The target is an AlpA family phage regulatory protein from Colwelliaceae, and the site on it poses a mixed chemical problem. Greasy leucine and isoleucine side chains lie exposed in its loops and at its C-terminal end, and arginines, lysines and a histidine sit among them. A binder has to cover the greasy patches without burying those positive charges unpaired. The candidate here is a minibinder of three helices. All structures and binding outcomes described below come from computation, and none has been measured.

Target sequence: MTLSLNTPLILVRKKETLTQYGLGRSTFHARINEGLITPAVSLGDRAVAWPAHETQQVIAAMVAGKTKDEIKALVIALVDERQNLLEKL
Starting binder sequence: SPEEERLWRIANPYFIQTISLLRQGDDKLAKELWDQMLEVVKQVVEINPEAADAEDAAAAAKQ

Modelled complex:
Amino acid sequence: MTLSLNTPLILVRKKETLTQYGLGRSTFHARINEGLITPAVSLGDRAVAWPAHETQQVIAAMVAGKTKDEIKALVIALVDERQNLLEKL
Amino acid sequence: SPEEERLWRIANPYFIQTISLLRQGDDKLAKELWDQMLEVVKQVVEINPEAADAEDAAAAAKQ
């Protein structure tokens, strides 16, 4: 299944997110800590999921050969966008 | 489990609608749908505790 840039905001669980990135848990967490992958969205009670459109944009940047600094900037922008919306809740 | 999958199928539309309403400026209705989504997710965690992850939740809180 292929996601497009016009994919609706859909929350994707950790197992599927790992599959989309092609990463194991350890590398995935390390990249979140480095700011190279967006962190999960909190859904209460420590439940989390990842918005598919953010995952697709980060993957697209990786495929395009963007530098670490460019990917970090993208991740910052994506997190800022979600926070501007979610803070209204 | 089939019940967990059913609950996630319910939660996702609530999330999508919440985001759409926030973008339209209808914050009050967005919050109502978000609260309904949180209730569905609570049921998911009751069925499958692995849906909760302390490391990922901690990273999410740092935003």

In the starting model, helix 1 of the binder runs along the target's L9, I10 and L11, with E4 and E5 near the target's R13 at one end and L22 near its L85, K88 and L89 at the other. Helix 2 covers the target's L43 and L89. The loop after it and helix 3 face the target's K14, H29 and R46. Each variant below changes the parent sequence, which is the best design so far.

The first mutation is L38I, in helix 2. It is predicted to be tolerated, with no real change in binding, so the parent sequence stays as it is. L38 rests against the target's L43, and I38 does the same. The likely reason is that the two side chains are equally greasy and nearly equal in size.

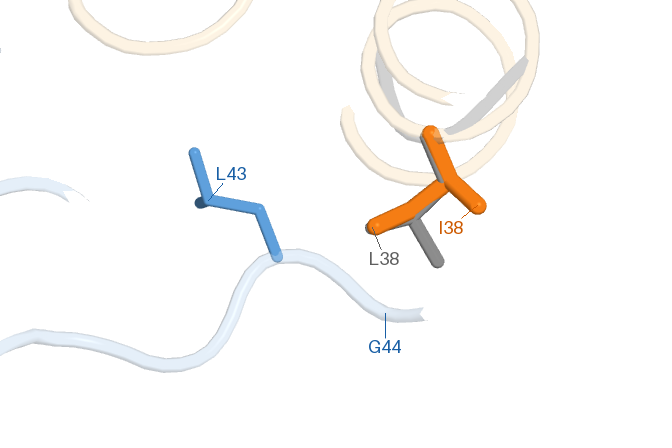
Close-up of L38I, with the old side chain in gray, the new one in orange and the target's L43 and G44 in blue. Only one of the repeated predictions is pictured each time, with dashes for its possible hydrogen bonds; the discussion ignores those that don't recur across predictions.

The next variant combines A52G and A54D with E55D and A60L, spread over the last loop and helix 3. Together they are predicted to be damaging, and the parent sequence is kept. Some contacts look like gains: D54 forms a salt bridge with the target's R46, D55 forms one with its R25, and L60 reaches A40 as well as S42. Against that, G52 nearly loses its hold on R46, the hydrogen bond from E55 to H29 disappears, and so does a backbone hydrogen bond from Q63 to the target's Q83. The model can't say which mutation is responsible, but added salt bridges evidently don't guarantee a better result.

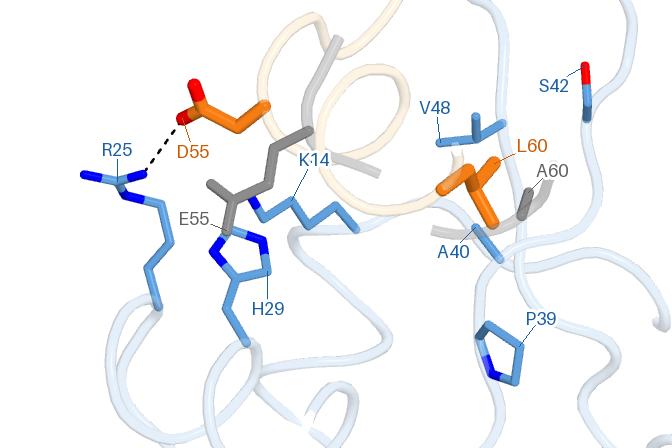
Close-up of A60L and E55D, with the target's K14, R25, H29, P39, A40, S42 and V48.

I16A trims a side chain in the middle of helix 1. This variant is predicted to bind more tightly, and A16 is carried forward. I16 touches the target's L9 and I10, while the smaller A16 keeps only L9. Its neighbor F15 picks up I10, and W34 in helix 2 gains L43 as M37 lets it go. Perhaps the isoleucine is bulkier than this spot needs, and removing it lets larger neighbors settle closer.

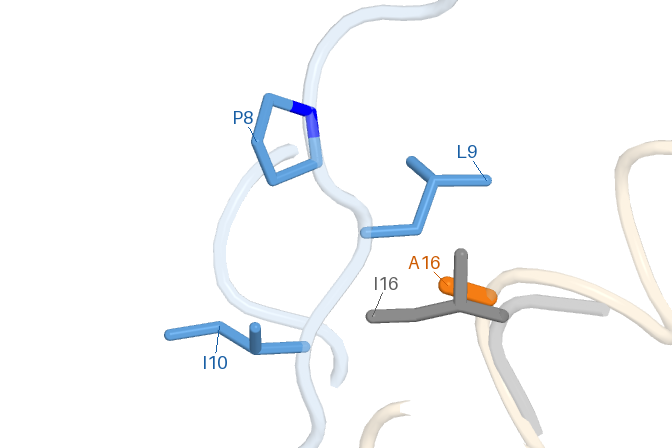
Close-up of I16A, with the target's P8, L9 and I10.

At the next position along, F15Y adds a hydroxyl group to an aromatic ring. The modelled interaction gets stronger, and Y15 joins A16 in the parent sequence. Both the phenylalanine and the tyrosine lie against the target's L9, I10 and L11, so the greasy contact survives. The only listed change is elsewhere, where Q63 gives up its contacts with the target's R82. The contacts therefore don't account for the gain, though they do show that this spot accepts a ring with a polar group on it.

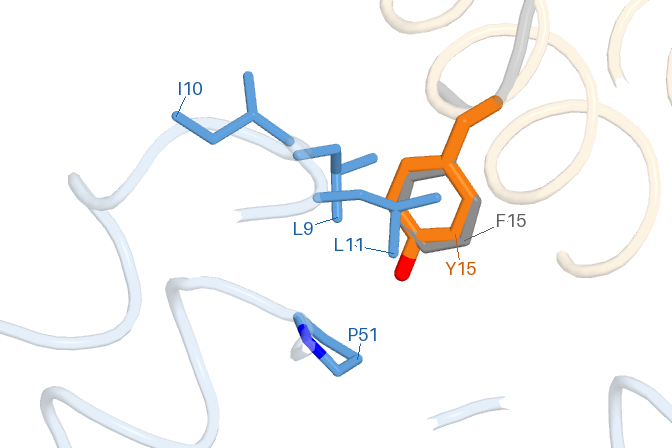
Close-up of F15Y, with the target's L9, I10, L11 and P51.

L38I is now tried again, this time on the improved parent. It is again predicted to be tolerated, with binding about level, and L38 stays. Isoleucine meets the target's L43 just as leucine does, so the changes at positions 15 and 16 haven't made this position any more particular.

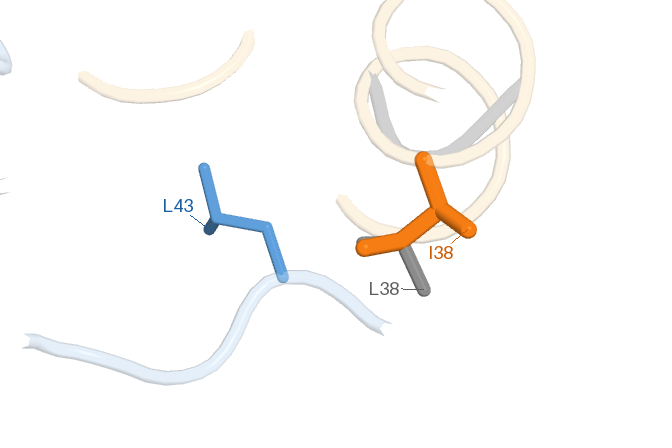
Close-up of L38I in the updated parent sequence, with the target's L43.

V45I lengthens a greasy side chain near the end of helix 2. Predicted binding stays about where it was, and the mutation is not adopted. V45 only grazes the target's A47, whereas I45 makes a proper contact with it. Alanine is small and offers little surface, which may be why the closer fit brings no visible benefit.

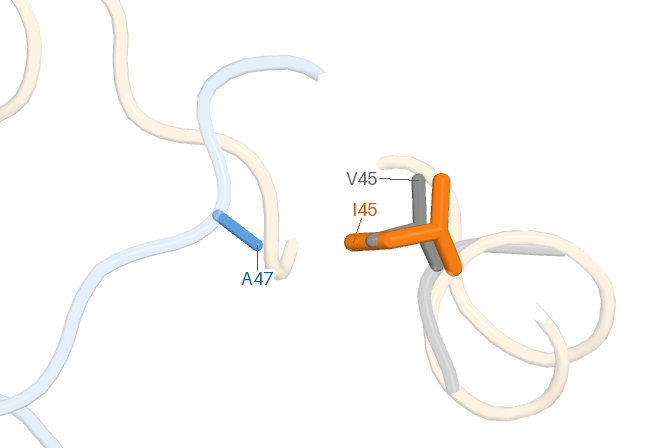
Close-up of V45I, with the target's A47.

Four mutations come together in the next variant: E4K, I19L and L22Y in helix 1, and K31D in helix 2. The combination is predicted to bind far more weakly, and the parent sequence is unchanged. In the parent, E4 pairs with the target's R13, I19 covers L9, L22 sits among L85, K88 and L89, and K31 lies against L89. The variant has no reliably modelled complex, so its new contacts can't be read. One plausible contributor is E4K, which sets a positive charge where a negative one had faced an arginine, but the blame can't be divided among the four.

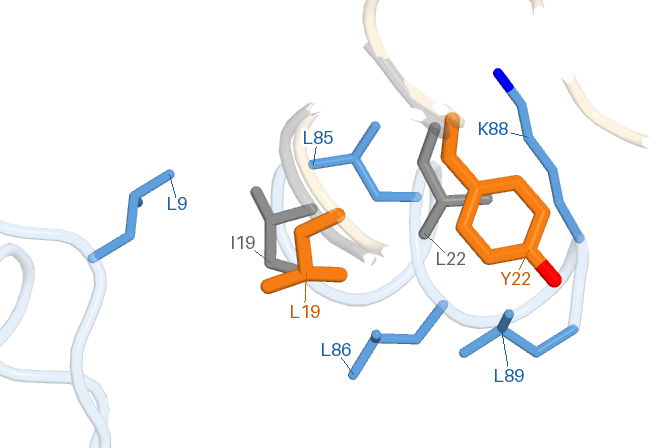
Close-up of L22Y and I19L, with the variant laid onto the earlier design's pose, and the target's L9, L85, L86, K88 and L89.

Q63M changes the binder's last residue, out in the terminal loop. It is predicted to be tolerated, neither helping nor hurting, and Q63 remains. Q63 touches the target's P39 and makes a hydrogen bond to Q83 through its own backbone. M63 loses the first contact but keeps the second, as a bond made by the backbone can survive a change of side chain.

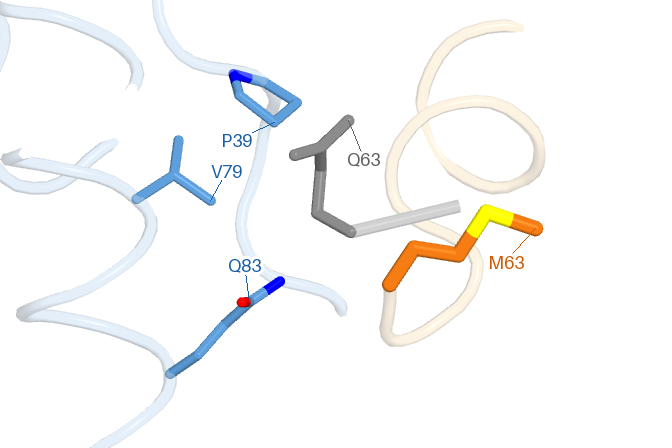
Close-up of Q63M, with the target's P39, V79 and Q83.

E55D, one of the four mutations in the earlier helix 3 variant, is now tested alone. On its own it leaves predicted binding essentially unchanged, and the parent keeps E55. The glutamate's hydrogen bond to the target's H29 is lost, and the aspartate, one carbon shorter, finds no steady partner. Meanwhile the side chain of Q63 gains hydrogen bonds to R82 and to the backbone of A40, which may offset the loss. In this parent, at least, E55D is not damaging by itself.

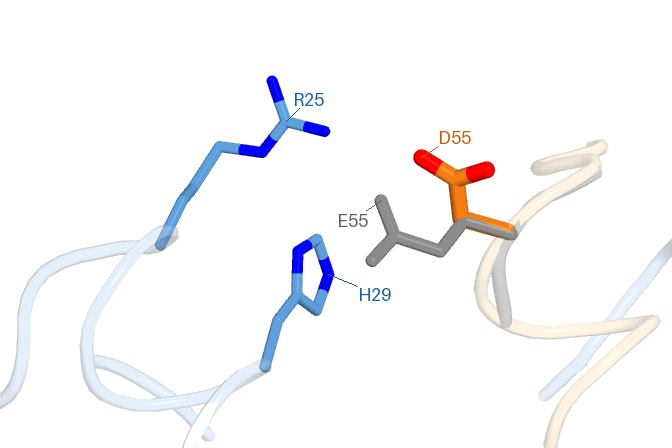
Close-up of E55D, with the target's R25 and H29.

Another group of four follows: Y15G in helix 1, M37I in helix 2, A51N in the loop after it, and Q63M at the end. Together they are predicted to be severely damaging, and none is kept. G15 has no side chain to offer and all but loses the target's L9, I10 and L11. Nearby, N12 loses I10 and L11, and A16 loses L9. M63 gains contacts with V79 and R82, far too little to rescue the variant. The loss of the ring at position 15 is a reasonable suspect, since the damage to the contacts gathers around it, but M37I and A51N are never tested apart from it.

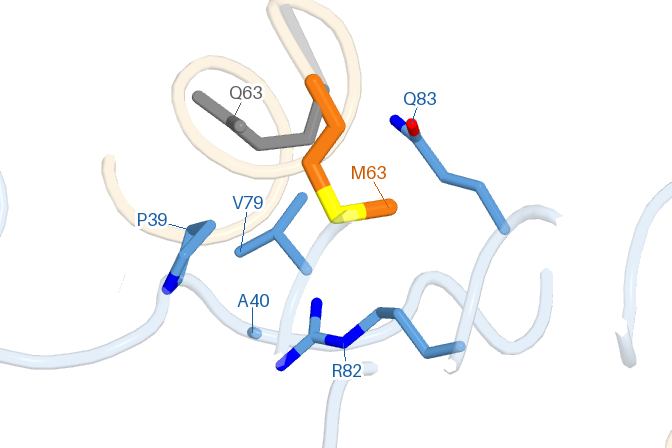
Close-up of Q63M from this four-mutation variant, with the target's P39, A40, V79, R82 and Q83.

K31A cuts a long, charged side chain in helix 2 down to a methyl group. The change is predicted to be tolerated, with binding about the same, and K31 stays. The lysine lies along the target's L89, and the alanine only just reaches it. That contact seems to contribute little, and L89 still has other binder residues against it, W34 among them.

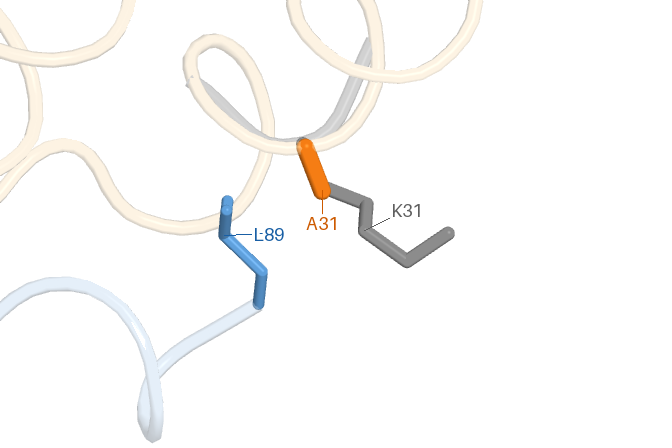
Close-up of K31A, with the target's L89.

L38A goes further than the earlier leucine-to-isoleucine swap by removing most of the side chain. Even so, predicted binding holds roughly level, and the parent is kept. A38 scarcely meets the target's L43, and A54 loses its contact with R46. Since isoleucine and alanine are both accepted here, the contact between position 38 and L43 appears to be a minor one.

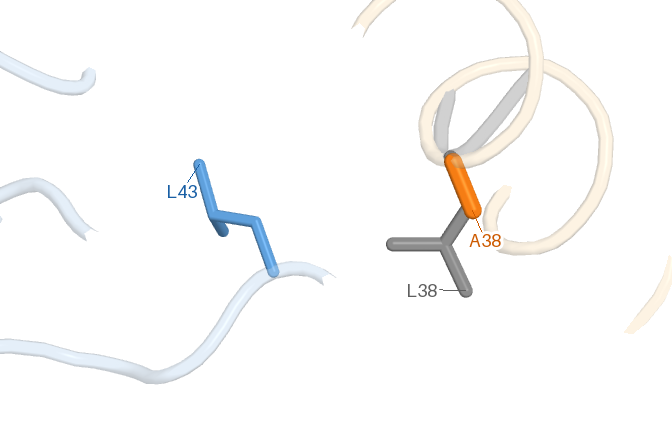
Close-up of L38A, with the target's L43.

A52S places a small polar side chain in the loop before helix 3. The modelled interaction is neither stronger nor weaker to any clear degree, so A52 remains. S52 keeps the alanine's contact with the target's R46 and adds a hydrogen bond to the backbone of D45. A new hydrogen bond can bring little net gain when both partners could otherwise bond to water, which may be the case here.

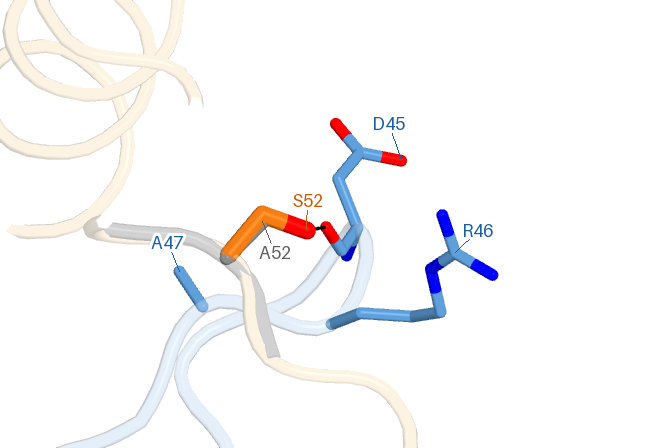
Close-up of A52S, with the target's D45, R46 and A47.

One residue further on, D53K reverses a charge. This single mutation is predicted to weaken binding, and D53 is retained. The aspartate forms salt bridges with the target's K14 and R25 and shares a backbone hydrogen bond with R46. K53 loses all of these and only brushes R46. Losses also appear farther away, where E4 gives up its salt bridge with R13 and N12 its contact with L11. The simplest inference is repulsion, as a lysine is a poor neighbor for two arginines and another lysine.

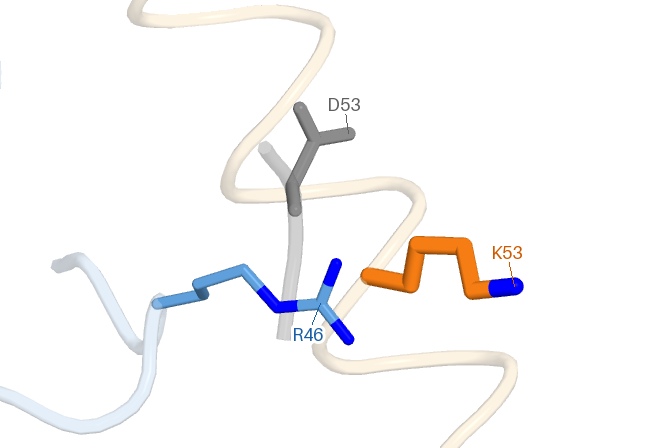
Close-up of D53K, with the old binder laid onto the new pose, and the target's R46.

The next variant joins E4H and Y15Q in helix 1 with K31R in helix 2 and D56N in helix 3. Its predicted binding is far weaker, and the parent sequence stands. In the parent, E4 pairs with the target's R13, Y15 covers L9, I10 and L11, and D56 forms a salt bridge with K14 and a hydrogen bond to H29. No trustworthy complex is modelled for the variant, so its own contacts are unknown. Three of the mutations remove either a negative charge that faces a positive one or an aromatic ring that lies on greasy residues, and any of them could matter. Their shares can't be separated.

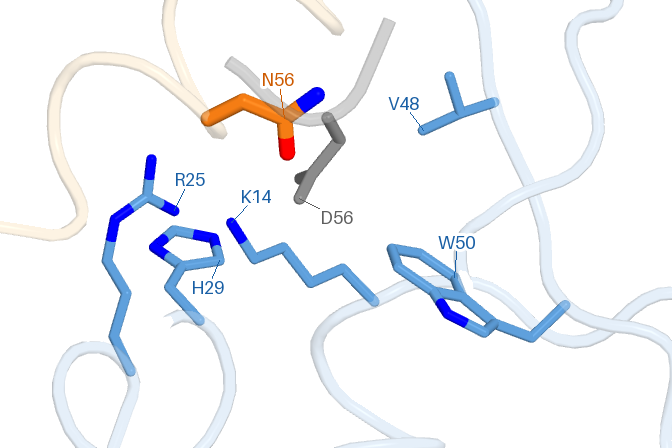
Close-up of D56N, with the variant laid onto the earlier design's pose, and the target's K14, R25, H29, V48 and W50.

Last comes a variant with W8I and R23M in helix 1, K42E in helix 2 and A54P at the start of helix 3. The set is predicted to be advantageous, and all four mutations enter the parent sequence. I8 trades the tryptophan's contact with the target's L43 for one with L11, while staying on R13. M23 gives up a salt bridge with E81 and a contact with L85, and lies on L3 and S4 instead. E42 forms a salt bridge with R46, which K42 could not do, being positively charged itself. P54 mostly loses R46. There are costs too, since E4 and E5 both lose their salt bridges with R13, although E4 now bonds to it through its backbone. K42E has the clearest chemical logic, but no variant isolates it, so the credit belongs to the set.

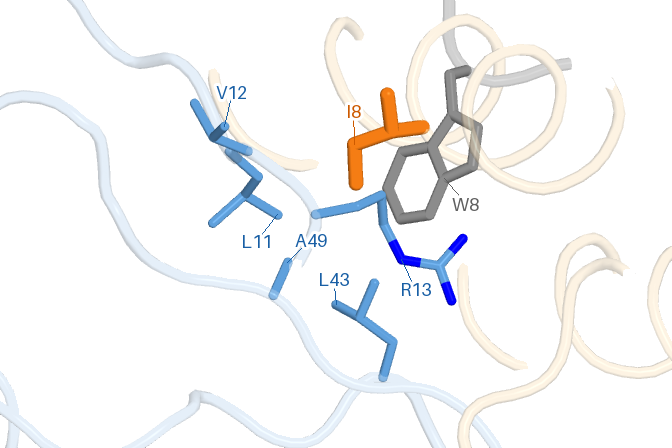
Close-up of W8I, with the target's L11, V12, R13, L43 and A49.

The best design is therefore this last variant, which carries W8I, F15Y, I16A, R23M, K42E and A54P relative to the start. It is predicted to bind much more tightly than the starting binder, and its modelled interface is a confident one.

Final binder sequence: SPEEERLIRIANPYYAQTISLLMQGDDKLAKELWDQMLEVVEQVVEINPEAADPEDAAAAAKQ

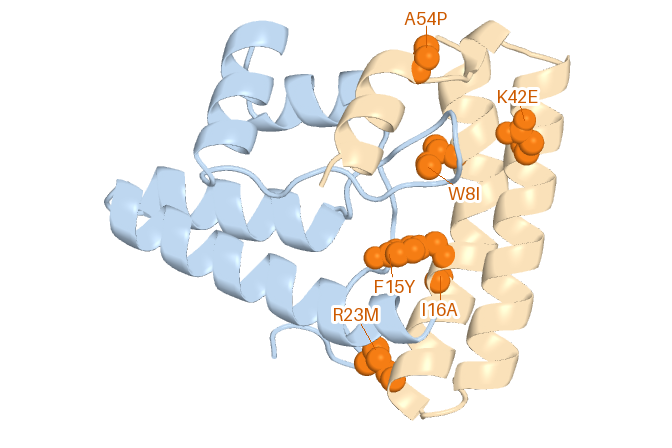
The whole final complex, with the target in pale blue, the binder in pale orange, and the side chains that differ from the start as orange spheres.

What does this target want from a binder? The predictions favor a helix 1 that lays greasy and aromatic side chains along the target's L9, I10 and L11. Position 15 is the center of that contact. Tyrosine does better there than phenylalanine, and both variants that remove the ring fail badly, though always alongside other mutations. Position 16, next to it, favors a small alanine over isoleucine. Farther along the helix, I19 and L22 cover L9 and the L85, K88 and L89 end of the target, and the only variant that alters them fails as a group.

The target's positive charges call for negative partners. D53 has the firmest support, because changing it to lysine is damaging on its own. In the final model it pairs with R13, and D56 pairs with K14, while E42 and E46 pair with R46. The cases for D56 and E42 are suggestive only, as each was changed only in company. Placing a lysine opposite these arginines and lysines is best avoided.

Other positions leave room to maneuver. Position 38 accepts leucine, isoleucine or alanine, and single changes at 31, 45, 52, 55 and 63 make little predicted difference. Such places suit changes made for other reasons, such as solubility. A new contact there is not a promise of tighter binding: the serine at 52 and the isoleucine at 45 each gain one, and neither improves the prediction.